Scientist: The target is a carrier domain-containing protein from Actinomycetes: MTEMIEDTIQEMTIEWATYLLDEPDVTLEDNFVDCGGHSILALRMNRLAKEQWGTEYNLAVLLESDLAAAADDLASRLAR

The starting antibody Fv, numbered sequentially along each chain, is: VH: QITLKESGPTLVKPTQTLTLTCTVSGFSLSDKAVHWIRQPPGKALEWLGVIYAHGSTEYNAAFMSRLTITKDNSKNQVVLTMNNMDPVDTATYYCARAIRGTYSFDYWGQGTLVTVSS VL: DIQMTQSPSSLSASVGDRVTITCKASQDILIDVAWYQQKPGKAPKLLIYDASNRATGVPDRFSGSGYGTDFTFTISSLQPEDIATYFCQQDFSLPLTFGQGTKLEIK

Here is the predicted structure of the unmutated complex.
Amino acid sequence: MTEMIEDTIQEMTIEWATYLLDEPDVTLEDNFVDCGGHSILALRMNRLAKEQWGTEYNLAVLLESDLAAAADDLASRLAR
Amino acid sequence: QITLKESGPTLVKPTQTLTLTCTVSGFSLSDKAVHWIRQPPGKALEWLGVIYAHGSTEYNAAFMSRLTITKDNSKNQVVLTMNNMDPVDTATYYCARAIRGTYSFDYWGQGTLVTVSS
Amino acid sequence: DIQMTQSPSSLSASVGDRVTITCKASQDILIDVAWYQQKPGKAPKLLIYDASNRATGVPDRFSGSGYGTDFTFTISSLQPEDIATYFCQQDFSLPLTFGQGTKLEIK
């Protein structure tokens, strides 16, 4: 149950990053900023997450770490 | 084709409860938030609240004591309930959805005018 | 709450004129502004989002610009069918708020 939700969050994180960055080759190992992201687009990521899950990414993790870490952090806060 | 349509009573007496239903088509309520927005005659639009895909809600603080938004994903219905109606609540009520990742509304219902009077 | 102040409140222009409407936010909202057209008895129609992006199917004569607090909406060559009220919306934070509108007339 938790593993399937965590996988879904990772898949949607990739989908949203691909959409916002207009970059077809985004992977979980990529950093959002390295792919062209910035604070405005990070806030857009959070609107997508809020709409789907009711929870937002940690912006520091989203900007500073890879997308896997950002998705995993969101998943851990959603599970609480 | 994406559509939203408001339905419910068009005349309500002061102190009564308004219940409006937004019926959606062409998208899933499990994927998209739906907002309620009203427009008093000749005045600016007022945002009332939102129900998110996940089912959580947020309300404009000006209305939150008497406003409830619920939904039934299987029926494609979002329901606005507003208690203790007053003549100042006379307005056209809209449901709307936004462009992905924004609060910019690219799809609106046709709106329903609700008149509050004795 | 973020206040959106529109100028002018009404405007009269001739077919073919360039029309400019401005909106000022009471705080920095980055690019989080939308512009709508509303004709009497109709729901609003989204024209511009994210300050400058045209919504699907919106003609090229409609454009927007701005960053921070000052935003501009432009119709490059006014057409007869553009008679409407136009208003801005901040989509930066809840509660969402709308400008009071600019009534555009042609003559």

Colleague: All structures and outcomes here are computed rather than measured.

Scientist: Consider heavy-chain A33V, Y52W and A53V. Do they raise, lower or preserve predicted binding?

Colleague: They lower it. All three original residues touch target E51, so enlarging them together may crowd it, though the variant cannot be placed reliably. The starting design remains our template.

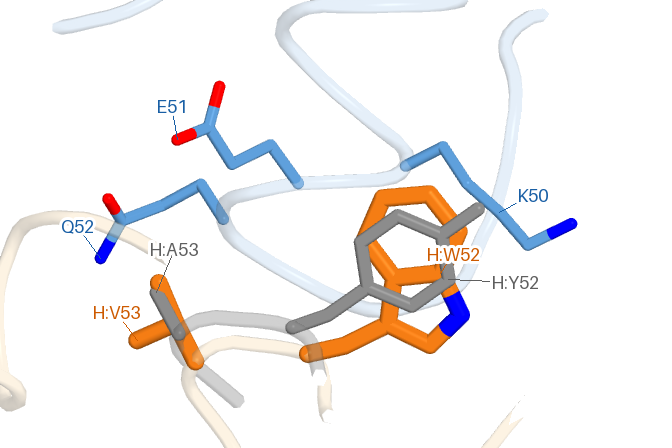
Heavy-chain Y52W and A53V overlaid on the template's pose near target K50, E51 and Q52, with old side chains gray, new ones orange and target residues blue. The close-ups each come from a single predicted structure, whose polar contacts are dashed; the discussion ignores those that don't recur across predictions.

Scientist: Is heavy-chain A53H an improvement or a regression?

Colleague: A large predicted regression. The alanine's backbone hydrogen-bonds to that of target E51. A ring may not fit so close in, but there is no dependable pose to check.

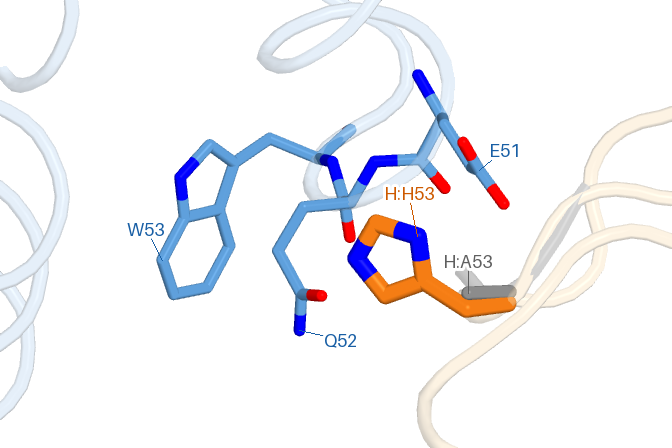
Heavy-chain A53H overlaid on the template's pose near target E51, Q52 and W53.

Scientist: Suppose heavy-chain A53H comes with light-chain D32K and D50Y. Is poorer binding expected?

Colleague: Yes, much poorer, with an uncertain pose. Both aspartates form salt bridges with target R44, and light-chain D32 also with target R47. Neither replacement can do that, although the histidine alone could explain the drop.

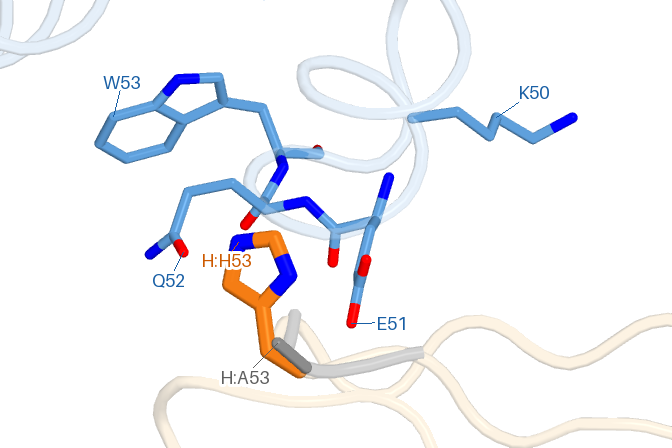
Heavy-chain A53H overlaid on the template's pose near target K50 through W53.

Scientist: Does heavy-chain Y52Q reduce predicted binding?

Colleague: Yes, sharply. The tyrosine lies against target K50 and E51. No convincing pose emerges with glutamine, which probably cannot replace the ring's broad surface.

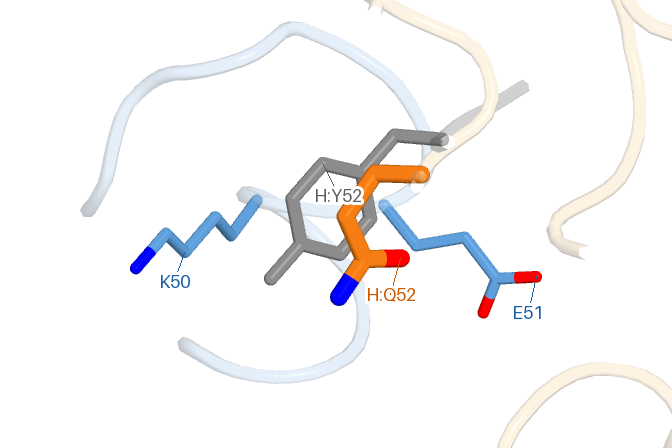
Heavy-chain Y52Q beside target K50 and E51.

Scientist: Consider heavy-chain H54N. Does modelled binding rise, fall or hold?

Colleague: It rises, and this becomes the template. Asparagine keeps histidine's contact with target W53 and adds a hydrogen bond to its backbone, which plausibly explains the gain. Nearby, heavy-chain K32 gains packing against target E51, and heavy-chain A53 against target Q52.

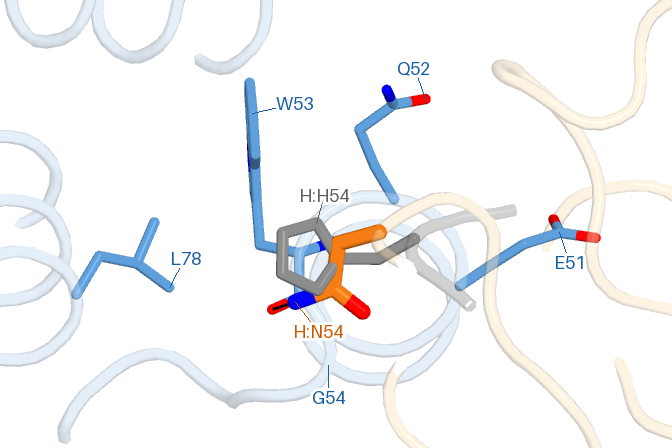
Heavy-chain H54N beside target Q52, W53 and G54.

Scientist: Is heavy-chain A53V and R100K with light-chain F92Y a step forward or back?

Colleague: Forward, by prediction, so all three enter the template. Valine keeps the backbone bond and adds packing against target E51. Lysine stays against target L48 but loses arginine's salt bridge to target E15. Tyrosine keeps a backbone bond to target R47 and also reaches target L43. Added packing may outweigh the lost charge pair, but no single mutation can take the credit.

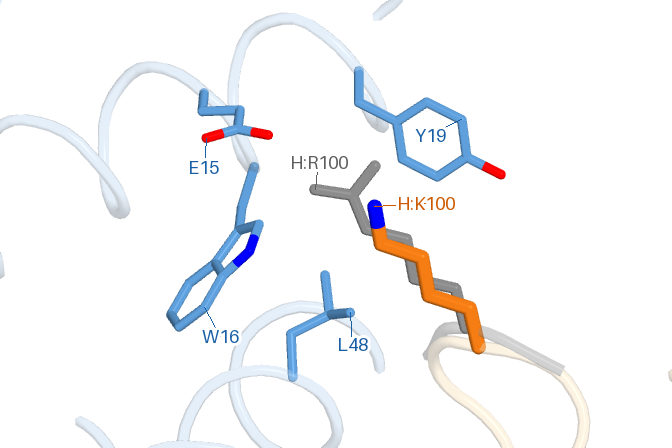
Heavy-chain R100K beside target E15, Y19 and L48.

Scientist: Suppose heavy-chain Y103M is present. Is this a poorer binder?

Colleague: Yes, it is predicted to be. Both side chains rest against target R47, so the contacts do not explain the loss. Perhaps a flat ring supports arginine better than a flexible chain does.

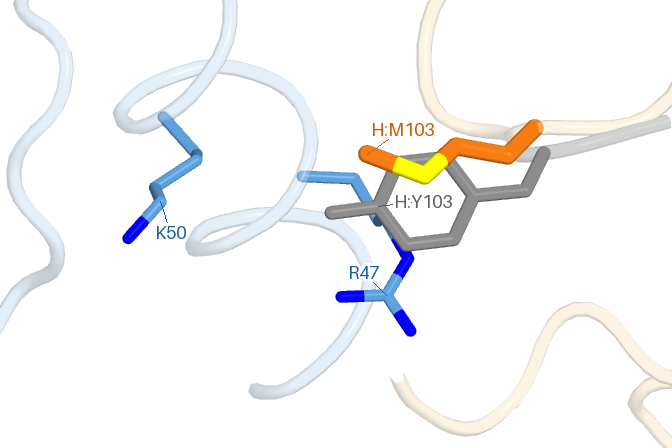
Heavy-chain Y103M beside target R47 and K50.

Scientist: Do heavy-chain V53A and E58L with light-chain I31F reduce computed binding?

Colleague: Yes, greatly, leaving no trustworthy pose. Leucine cannot keep glutamate's salt bridge to target K50, alanine offers target E51 less surface, and phenylalanine may crowd target I40 where isoleucine fits. Their effects cannot be separated.

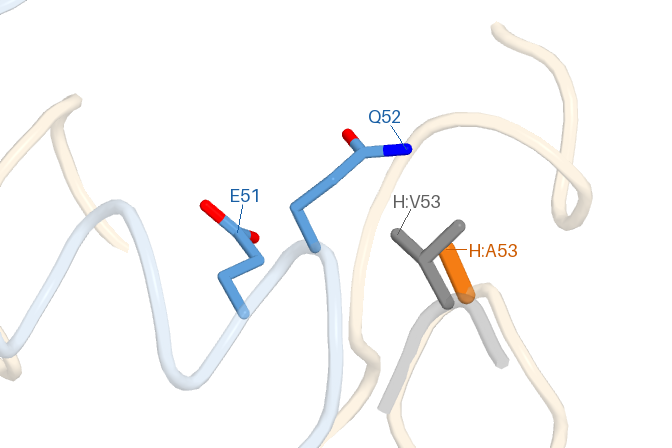
Heavy-chain V53A overlaid on the template's pose near target E51 and Q52.

Scientist: Consider heavy-chain V53A with light-chain D32E. What happens to predicted binding?

Colleague: It is preserved, and the template stays. Alanine gives up packing against target E51, while the longer glutamate keeps the salt bridge to target R44 and reaches target L43. The loss and gain may cancel.

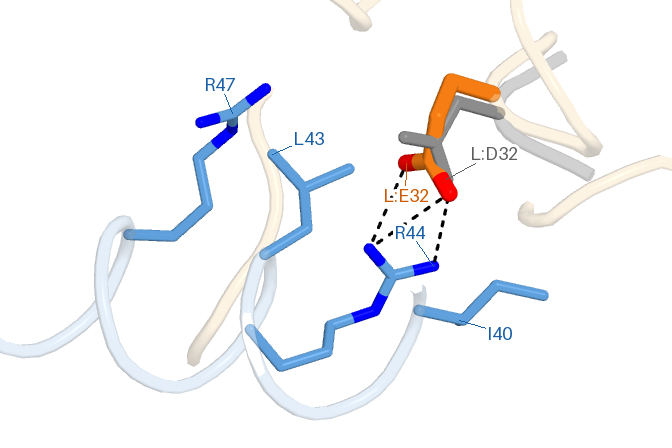
Light-chain D32E beside target L43, R44 and R47.

Scientist: Is heavy-chain Y52F with light-chain D32E an improvement or a regression?

Colleague: A predicted improvement, and both are carried forward. Phenylalanine covers target K50, E51 and G54 as tyrosine does, so the hydroxyl seems dispensable. Glutamate again adds target L43, now with heavy-chain V53 retained, though either mutation could contribute.

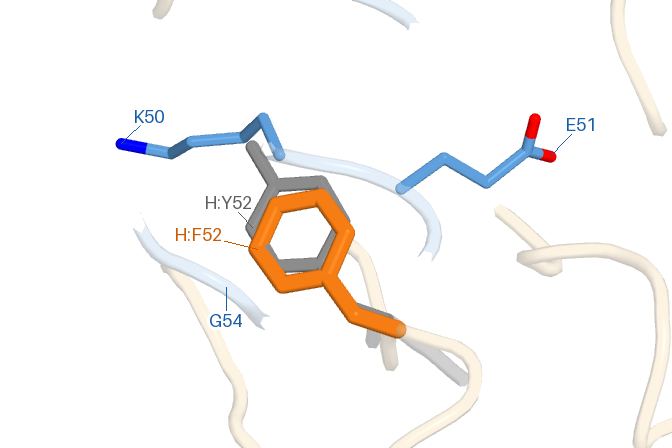
Heavy-chain Y52F beside target K50, E51 and G54.

Scientist: Suppose we have heavy-chain F52Q and N54F with light-chain E32D. Is modelled binding poorer?

Colleague: Yes, far poorer. Glutamine loses contact with target G54. The new phenylalanine reaches target L78 but lacks asparagine's hydrogen bond to target W53. Aspartate pairs with target R44 and R47, yet light-chain packing against target I40 and L43 is lost.

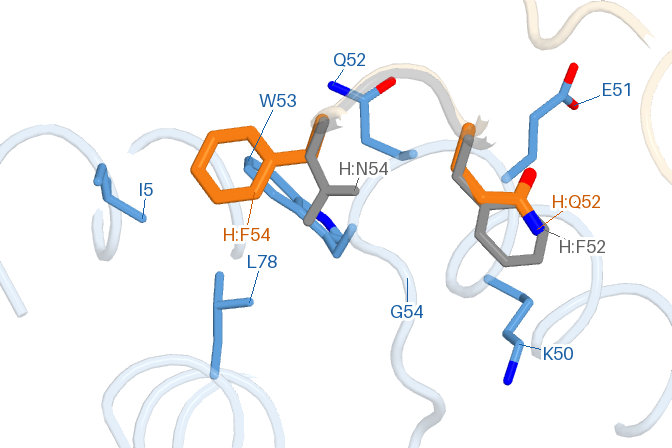
Heavy-chain N54F and F52Q beside target K50 through G54 and L78.

Scientist: Does heavy-chain N54F alone reduce binding?

Colleague: Yes, the predicted loss is large. The binder adopts a different pose, with phenylalanine against target I14, E15 and T18, and the hydrogen bonds to target Q52 and W53 gone. This suggests asparagine helps hold the loop at its site.

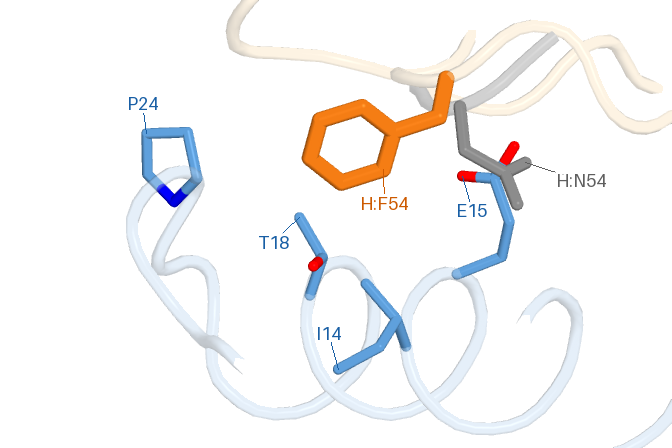
Heavy-chain N54F near target I14, E15 and T18, with the template overlaid on the new pose.

Scientist: Consider heavy-chain A33V and N54W with light-chain L30M. Is expected binding higher, lower or unchanged?

Colleague: Lower. Tryptophan reaches target I5, and methionine settles against target S39, I40 and L43, a patch leucine only grazes. But the hydrogen bond to target W53 goes, and target E51 loses its bond to the heavy-chain A33 backbone, its salt bridge with heavy-chain K32 and some packing. The added nonpolar contact apparently cannot compensate.

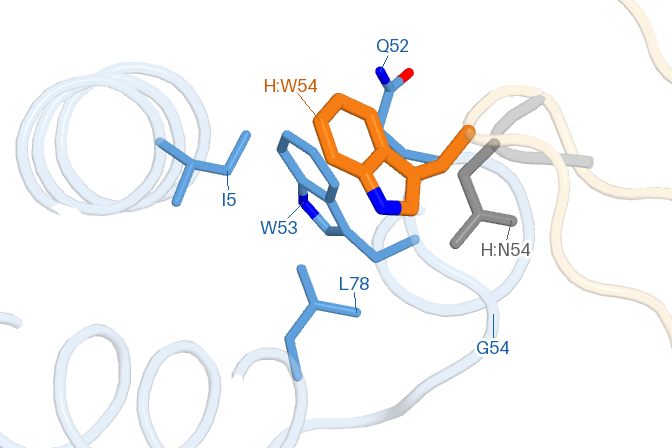
Heavy-chain N54W beside target I5, Q52 and W53.

Scientist: Is light-chain D50S better or worse than the template?

Colleague: Neither; it is predicted to be on par and is not kept. A hydrogen bond replaces the salt bridge to target R44, so a neutral polar partner seems sufficient here.

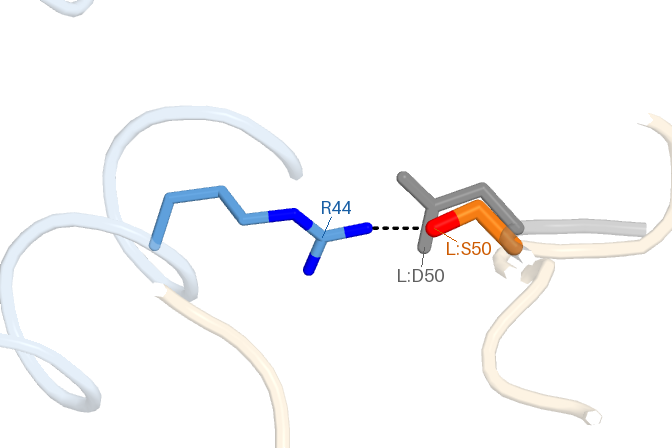
Light-chain D50S beside target R44.

Scientist: Suppose heavy-chain V53A and N54K are present. Does predicted binding suffer?

Colleague: Yes, severely, and the placement is uncertain. Alanine trims the surface facing target E51, and a long, charged lysine probably cannot reproduce asparagine's fit against the target W53 backbone.

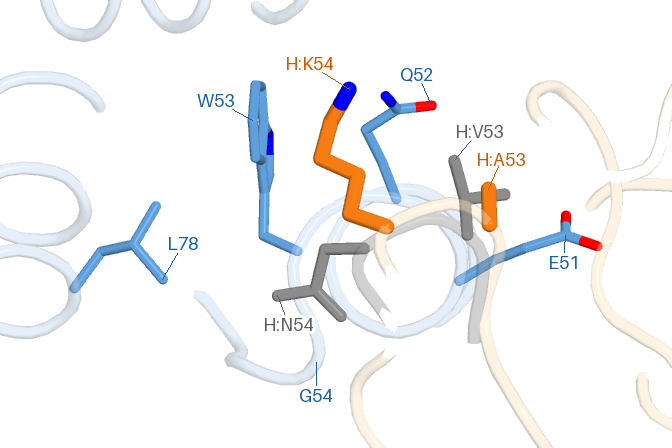
Heavy-chain N54K and V53A overlaid on the template's pose near target E51 through G54.

Scientist: Do heavy-chain F52Y and N54H with light-chain E32D reduce modelled binding?

Colleague: Yes. Restoring these starting residues removes the hydrogen bond to target W53 and light-chain packing against target L43, while the acid switches from target R44 to R47. The tyrosine keeps phenylalanine's contacts, so the other two mutations are likelier causes.

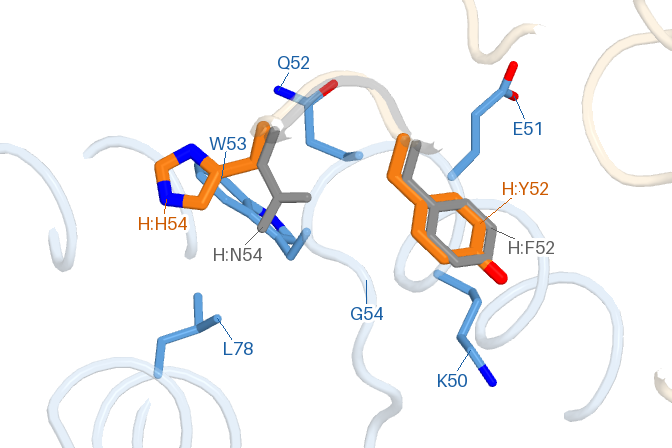
Heavy-chain N54H and F52Y beside target K50 through G54.

Scientist: Consider heavy-chain F52W and G101L with light-chain E32Q. Do they raise, lower or preserve predicted binding?

Colleague: They preserve it, so the template stays. Tryptophan keeps the ring contacts, and leucine lies against target L20, R44 and L48, where glycine makes little contact. That may offset glutamine's loss of the salt bridge to target R44, and reduced packing by other heavy-chain residues against target E51 and L48.

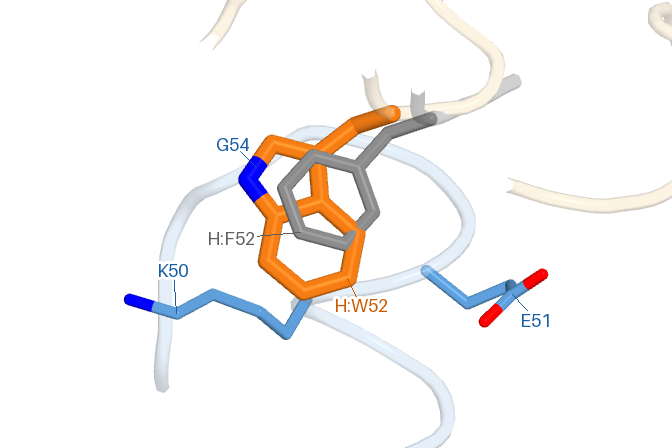
Heavy-chain F52W beside target K50, E51 and G54.

Scientist: Which design is best overall?

Colleague: The one with heavy-chain Y52F, A53V, H54N and R100K and light-chain D32E and F92Y. It has a confidently modelled interface and is predicted to bind far better than the start: VH: QITLKESGPTLVKPTQTLTLTCTVSGFSLSDKAVHWIRQPPGKALEWLGVIFVNGSTEYNAAFMSRLTITKDNSKNQVVLTMNNMDPVDTATYYCARAIKGTYSFDYWGQGTLVTVSS VL: DIQMTQSPSSLSASVGDRVTITCKASQDILIEVAWYQQKPGKAPKLLIYDASNRATGVPDRFSGSGYGTDFTFTISSLQPEDIATYFCQQDYSLPLTFGQGTKLEIK

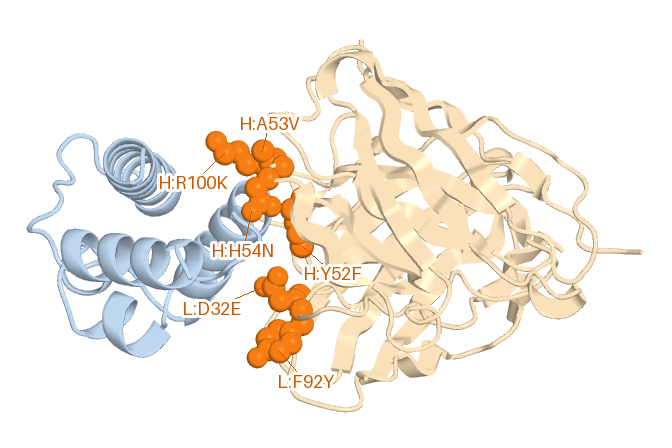
The final complex, with the target pale blue, the binder pale orange and side chains that differ from the start as orange spheres.

Scientist: What does this target want from a binder?

Colleague: The predictions favor a close fit around target K50 through G54, where a helix ends. That means an aromatic ring at heavy-chain 52, a compact side chain such as valine at 53, and asparagine at 54 to bond with the target backbone. Heavy-chain K32 and E58 supply opposite charges for target E51 and K50, and the heavy-chain A33 backbone also holds target E51.

Further along, they favor light-chain E32 and Y92 against target L43, light-chain I31 against target I40, and tyrosine over methionine at heavy-chain 103 against target R47. Target R44 takes acidic or polar partners, and not every salt bridge is essential.

They disfavor glutamine at heavy-chain 52, histidine at 53, and large aromatics or lysine at 54. Avoid adding bulk at the expense of the hydrogen bonds around target E51 and W53.